The target was a DUF2190 family protein from an unclassified Bradyrhizobium.

Target sequence: MQTYRHEGDTIDIVSPAGGTNRGLPVLIGALFGVAMNDSNPGDTVAIVREGVFADQPKAAGAAWVLGDPLYWDAAALNFTKTANGNIRVGLAGDAAQAGDVMGTVIIDRRVG

Starting minibinder sequence: SEEFIQLLFRKLVKVGIKNFKKLEKLFYKYVDDEETKKIVDISSKNYIKFYKKKGIKPPSEDFKEVEKEFEEELKELKKKKQ

The two are predicted to dock like this:
């Protein structure tokens, strides 16, 4: 097993406008997690609020190194190293190249 | 750099991968450094692959309005970087 760890906290939410895609992040206010399933708006869907997730959307243009702080860009729907009004959601869990659009992310449970 | 590329991706989210070439053409009017062009070329291929792999449905926002927004934002970002 590479870098995946045990599951973090999982909570049920009402799927937001735009729905959810399995294995991709969901942001509702300050609540951030990775959706466990595809869902349509209004469905009940579980999100995982912490853990290590591979194949997460990465902003192109900057390489990652292990431990880089990551923020979620809700307009681009990807993780970025640039804060610029974005919420901080985790750390890079592995290196990635500037041209990569996927990366491994360590997500900590956000307490609001 | 990342700011220009992320702006491109924000617009792609609004109008979908069908419009990538059109937005890329506009992007290159304002970004001419070879390193950024290389990164965009690599990332565009990876972006299309990622979205198809995840089964993400393209949005249906009005391309002409998004294109106008994109050009205005590119101009402003270019001014800030000069």
């Amino acid at each position: 097993m590479q870098t995946y760890r045990h599951e973090g906290d999982t909570i049920d939410i009402v799927s937001p406008a735009g729905g959810t895609n399995r294995g991709l992040p969901v942001l509702i206010g300050a609540l951030f997690g990775v959706a466990m399933n595809d869902s349509n708006p209004g469905d009940t869907v579980a999100i995982v609020r912490e853990g290590v997730f591979a194949d997460q959307p990465k902003a192109a243009g900057a390489a990652w190194v292990l431990g880089d702080p990551l923020y979620w860009d809700a307009a681009a729907l990807n993780f970025t190293k640039t804060a610029n009004g974005n919420i901080r959601v985790g750390l890079a869990g592995d290196a990635a190249q500037a041209g990569d659009v996927m990366g491994t992310v360590i997500i900590d449970r956000r307490v609001g | 750099s990342e700011e220009f590329i992320q702006l491109l991706f924000r617009k792609l989210v609004k109008v979908g991968i069908k419009n990538f070439k059109k937005l890329e053409k506009l992007f290159y009017k304002y970004v001419d450094d070879e390193e950024t062009k290389k990164i965009v070329d690599i990332s565009s291929k990876n972006y299309i692959k990622f979205y198809k792999k995840k089964g993400i449905k393209p949005p249906s926002e009005d391309f002409k309005e998004v294109e106008k927004e994109f050009e205005e934002e590119l101009k402003e970002l270019k001014k800030k970087k000069q």

All structures and binding effects described here were predicted by computation rather than measured.

The first trial, Q6N, shortened a glutamine in binder helix 1 that hydrogen-bonded to target D73 and N78 and rested against A76. Its predicted effect on binding was unfavorable. The asparagine lost those bonds and only grazed target A59 and A60, suggesting that its amide could no longer reach the same partners. The starting design remained the current lead.

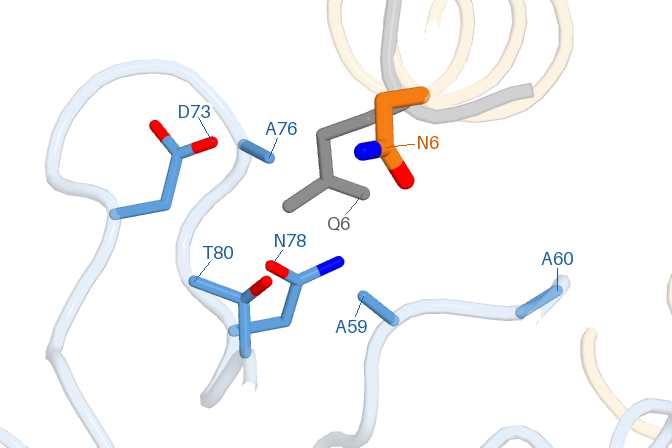
Q6N near target D73, A76 and N78, with the old side chain in gray, the new one in orange and target residues in blue. Only one of the repeated predictions is pictured each time, with dashes for its possible hydrogen bonds; the text counts only contacts that most of the models share.

V13R/I56L changed a helix 1 valine that contacted target A76 and L77 and a loop isoleucine that contacted target L24. In silico, affinity improved over the current lead. Binder R13 lay against target L77, while binder L56 only brushed target N21 and L24. Elsewhere, binder S43 gained contact with target G99 and binder F50 with target L24, although binder E2 lost its hydrogen bonds to target T80 and T82. Neither mutation could be credited alone, and both were carried forward.

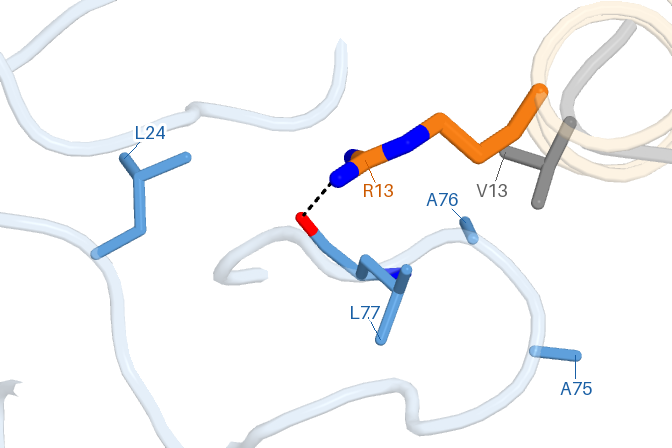
V13R with target L24, A75, A76 and L77.

S43G removed a helix 3 side chain that sat against target G99. Set against the current lead, the variant was predicted to bind far more weakly. No reliable bound arrangement emerged. Glycine may have cost a close-fitting contact or made the helix too flexible.

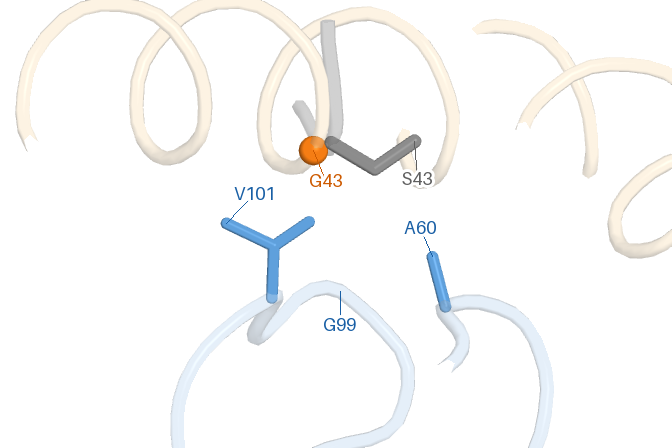
S43G with target A60, G99 and V101.

E3S replaced a helix 1 glutamate that had no consistent contact with the target. The modelled binder gripped about as firmly as the current lead. The serine also stayed out of the interface, which probably explained the tolerance, and it was not retained.

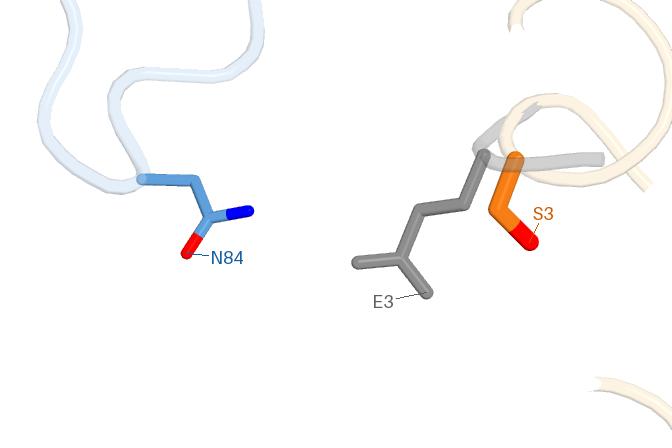
E3S with target N84.

S43Y put an aromatic ring in place of the serine beside target G99. With it present, the binder's hold was predicted to loosen greatly. The tyrosine hydrogen-bonded to the backbone of target K58 and touched the target loops at K58 to A60 and G99 to V101. However, binder N46 lost its hydrogen bond to the target G99 backbone, and binder K53 its salt bridge to target D55. The ring may have displaced helix 3 from a site better suited to serine.

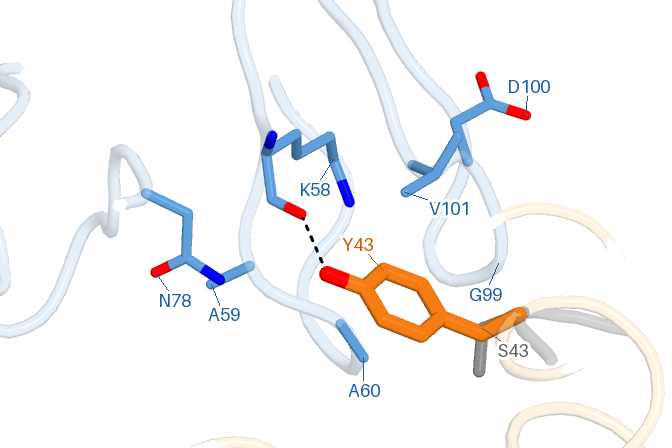
S43Y with target K58, A59, A60, G99, D100 and V101.

I42Y altered the neighboring helix 3 isoleucine, which also contacted target G99. The computed effect on binding was unfavorable. The tyrosine kept that contact and added a hydrogen bond to target D100, but the bonds from binder Q6 to target N78 and from binder N46 to target G99 disappeared. Accommodating the larger residue apparently disturbed more useful interactions.

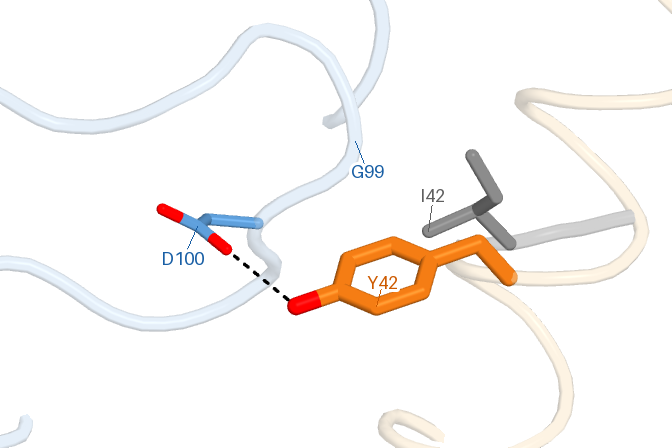
I42Y with target G99 and D100.

R10Y replaced a helix 1 arginine that formed a salt bridge with target D73 and lay across A75 and A76. Predicted affinity declined sharply relative to the current lead, and the binder could not be placed on the target with confidence. A neutral, rigid ring probably could not substitute for the charge and flexible reach of arginine.

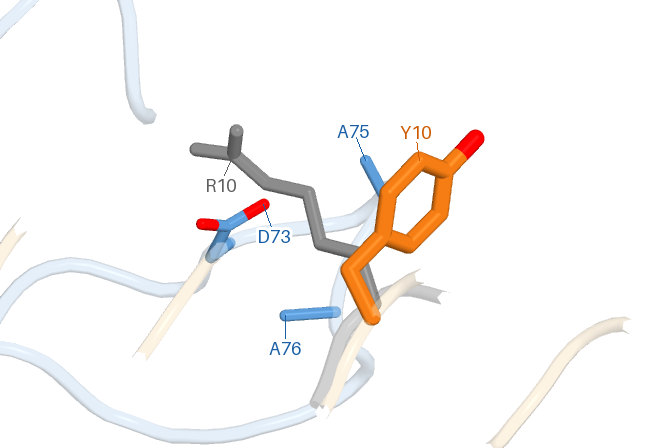
R10Y with target D73, A75 and A76.

I5Y/K54W introduced aromatic residues in helix 1, where the isoleucine touched target A60, and in helix 3, where the lysine touched target L24. Compared with the current lead, the variant was expected to bind more weakly. Binder Y5 contacted target A60 and G61, while binder W54 covered target G23, L24 and D55 and hydrogen-bonded to the D55 backbone. Binder E2 gained hydrogen bonds, but binder F50 lost contact with target L24. These mostly added contacts did not explain the decline, and neither mutation could be singled out.

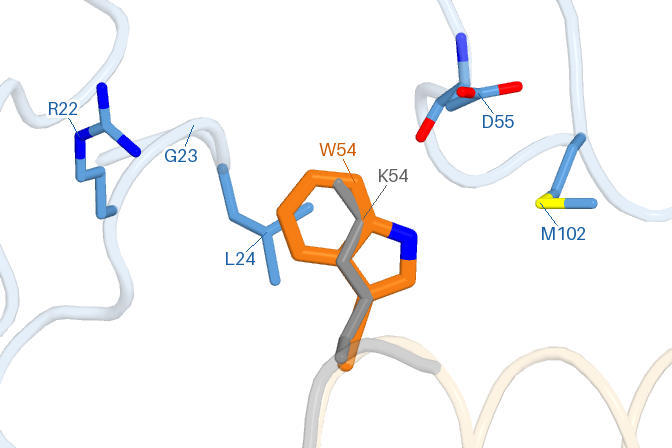
K54W with target G23, L24 and D55.

I42K placed a positive charge at the helix 3 position that rested on target G99. It yielded a binder predicted to grip far less firmly than the current lead. The lysine still touched target G99 and hydrogen-bonded to Q97. Together with I42Y, this suggested that the site suited a compact nonpolar side chain better than a longer one with a polar tip.

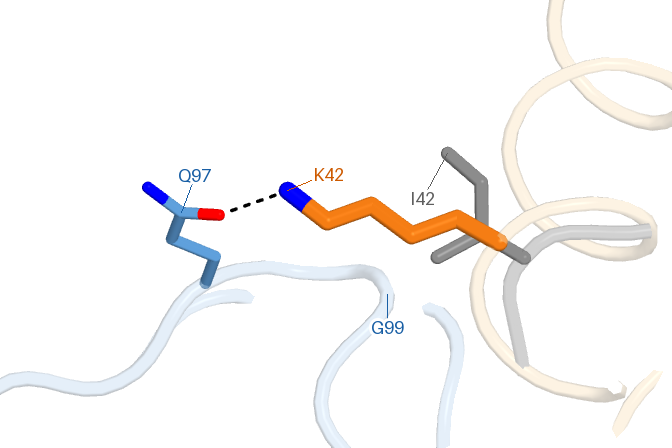
I42K with target Q97 and G99.

K54Y changed only the helix 3 lysine that lay against target L24. With this mutation, the binder's hold was predicted to tighten. The tyrosine contacted target G23 and L24 and hydrogen-bonded to the D55 backbone, and binder K53 also settled against target D55. A ring tipped with a hydroxyl plausibly suited this nonpolar patch bordered by accessible backbone. The variant became the current lead.

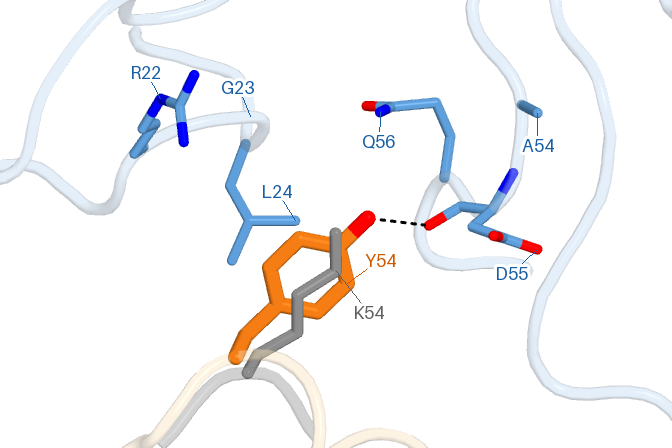
K54Y with target G23, L24 and D55.

N19G removed a helix 2 side chain with no stable target contact. Its effect on binding was computed to be neutral. The glycine made no lasting contact either, consistent with a position away from the interface, and the mutation was not kept.

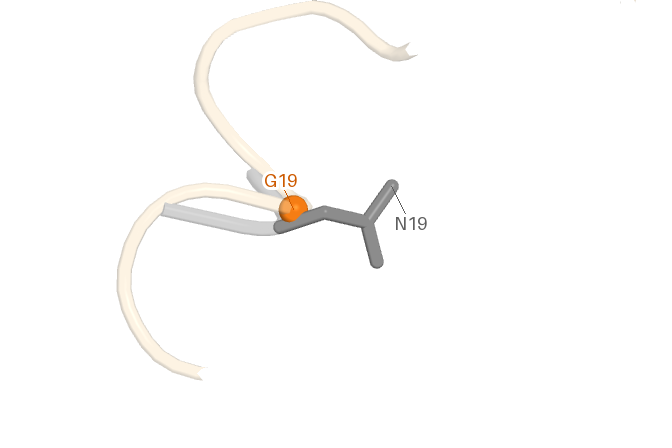
N19G, with no target residue close enough to be drawn.

K64E reversed the charge of a helix 4 residue that did not steadily engage the target. In silico, affinity declined relative to the current lead. The glutamate likewise stayed off the target, and the only contact gained was between binder L56 and target N21. The contacts did not account for the result, although longer-range electrostatics may have contributed.

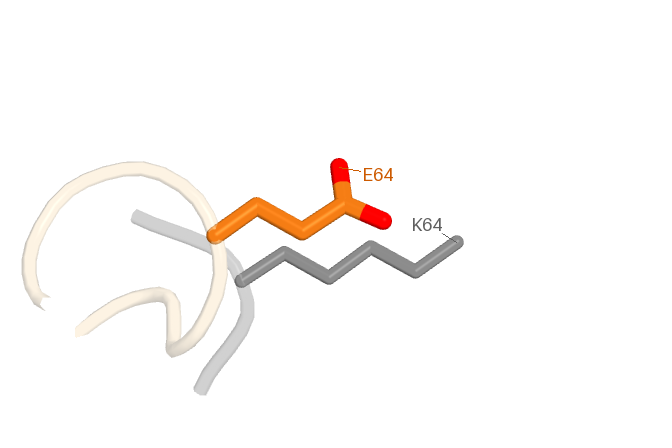
K64E, with no target residue within drawing distance.

I5V trimmed the helix 1 isoleucine that contacted target A60. Against the current lead, the variant was predicted to bind more weakly. The valine still touched target A60, so the loss may have reflected a looser fit by the smaller side chain.

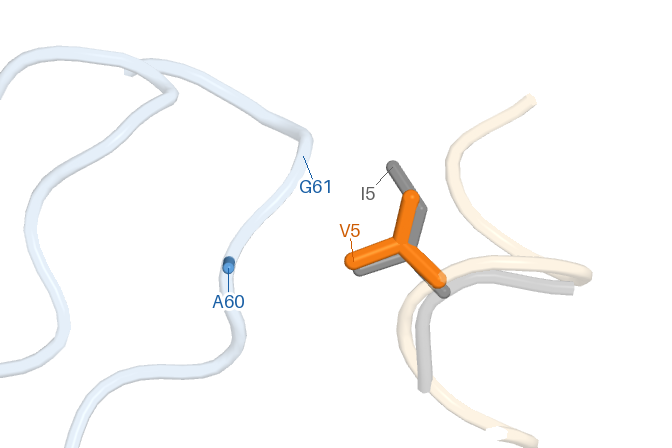
I5V with target A60 and G61.

Q6N was then tried in the current lead, where the glutamine still hydrogen-bonded to target D73 and N78 and touched A76. The resulting binder was predicted to grip much less firmly. The asparagine made only glancing contact with target A59, D73, A76 and N78, again suggesting that the amide needed the full length of glutamine.

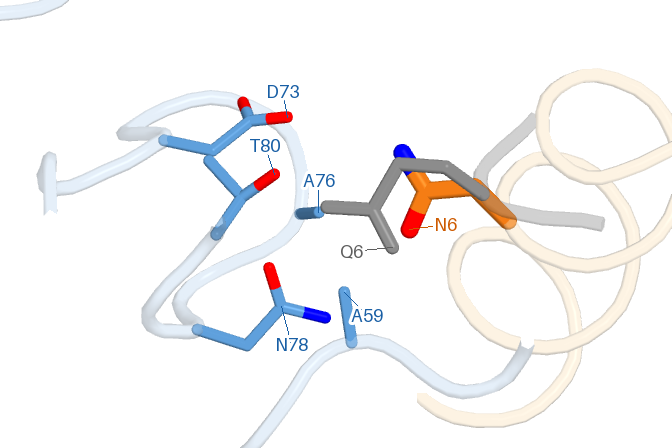
Q6N with target A59, D73, A76 and N78.

I5Y/Q6Y replaced both the isoleucine on target A60 and the glutamine bonded to target D73 and N78. With these mutations, the hold was expected to loosen markedly. No dependable model of the complex was obtained. Adjacent rings may have crowded helix 1 while removing the glutamine's hydrogen bonds, but their effects could not be separated.

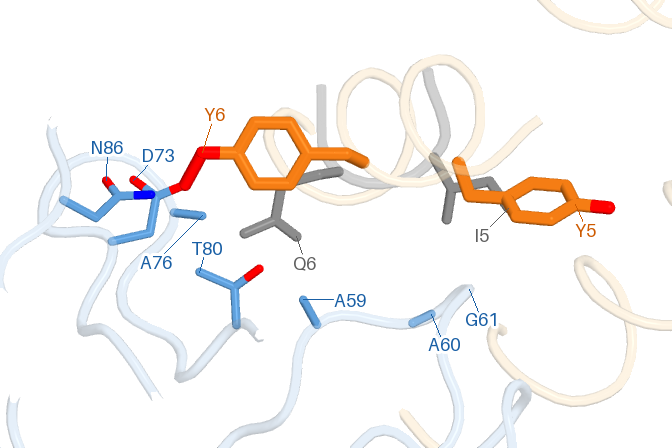
I5Y/Q6Y with target A60, G61, D73 and A76.

Y51R changed a helix 3 tyrosine that had no persistent target contact. The predicted effect on binding was favorable. The arginine made no steady contact itself, but binder F9 gained contact with target A60, and binder L56 seated against target N21 and L24. The benefit was therefore probably indirect, perhaps a small adjustment of the helices and loop. Y51R was carried forward.

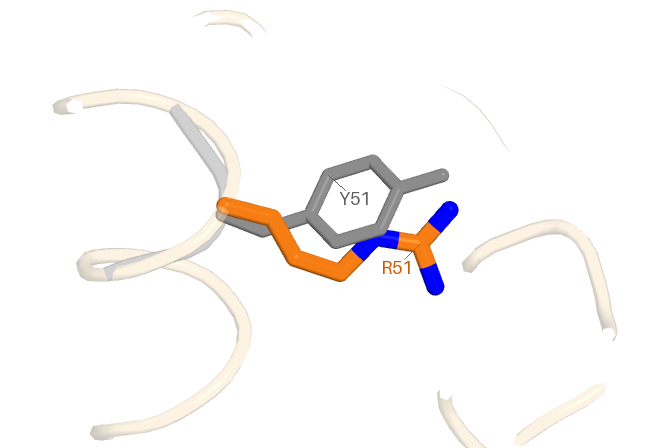
Y51R, with no target residue near enough to be shown.

Y54H/L56I changed the tyrosine that contacted target G23, L24 and the D55 backbone, along with the loop leucine on target N21 and L24. Computed affinity declined relative to the current lead. Each new residue touched only target L24, the backbone hydrogen bond was gone, and binder K53 no longer packed against target D55. Reduced coverage of this patch was the likely cause, though the share of each mutation was unknown. The pair was not kept.

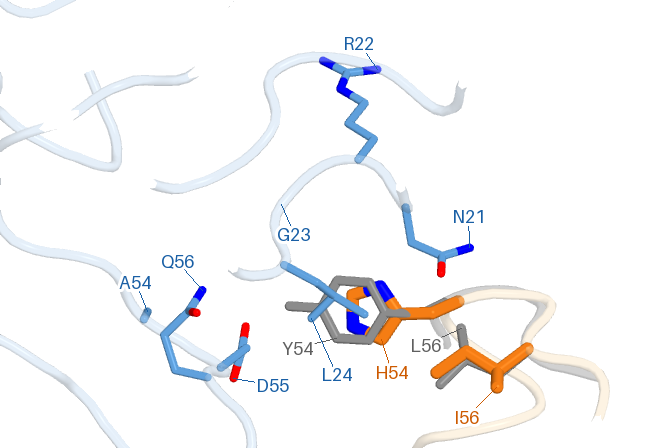
Y54H/L56I with target N21, G23, L24 and D55.

The best design overall carried V13R/Y51R/K54Y/I56L and was predicted to bind far better than the starting design, with a confidently modelled interface.

Final sequence: SEEFIQLLFRKLRKVGIKNFKKLEKLFYKYVDDEETKKIVDISSKNYIKFRKKYGLKPPSEDFKEVEKEFEEELKELKKKKQ

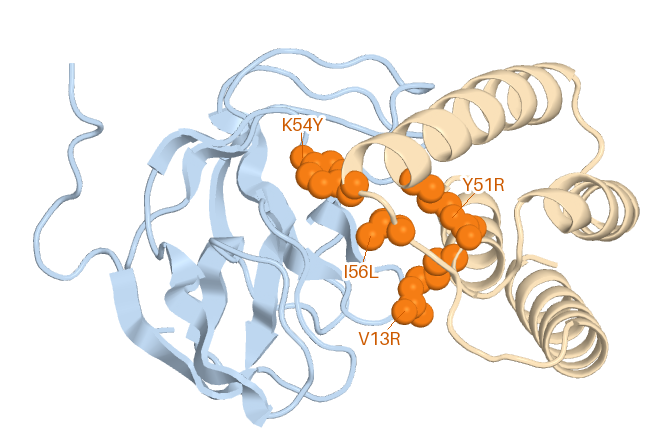
The whole final complex, with the target in pale blue, the binder in pale orange and the side chains that differ from the start as orange spheres.

The predictions favored a binder that engaged this target through helices 1 and 3. On helix 1, they favored glutamine at position 6 to reach target D73 and N78, and arginine at position 10 to pair with target D73. Binder I5, preferred over valine, and F9 supplied nonpolar contact with target A60. In the final model, binder R13 lay along target A76 and L77 and hydrogen-bonded to the A75 backbone, although its benefit was seen only together with I56L.

On helix 3, the predictions favored a nonpolar isoleucine at position 42 and a small serine at 43 against target G99, with binder N46 bonding to that residue's backbone. Farther along, the ring of binder F50 covered target L24, P57 and M102, and binder K53 paired with target D55. Tyrosine at binder position 54 and leucine at 56 covered the patch around target L24, with apparently indirect help from arginine at 51.

The predictions disfavored shortening binder I5 or Q6, replacing R10 with tyrosine, placing tyrosine or lysine at 42, placing glycine or tyrosine at 43, and reversing the charge at 64. Larger side chains that added contacts at the expense of established hydrogen bonds were also disfavored.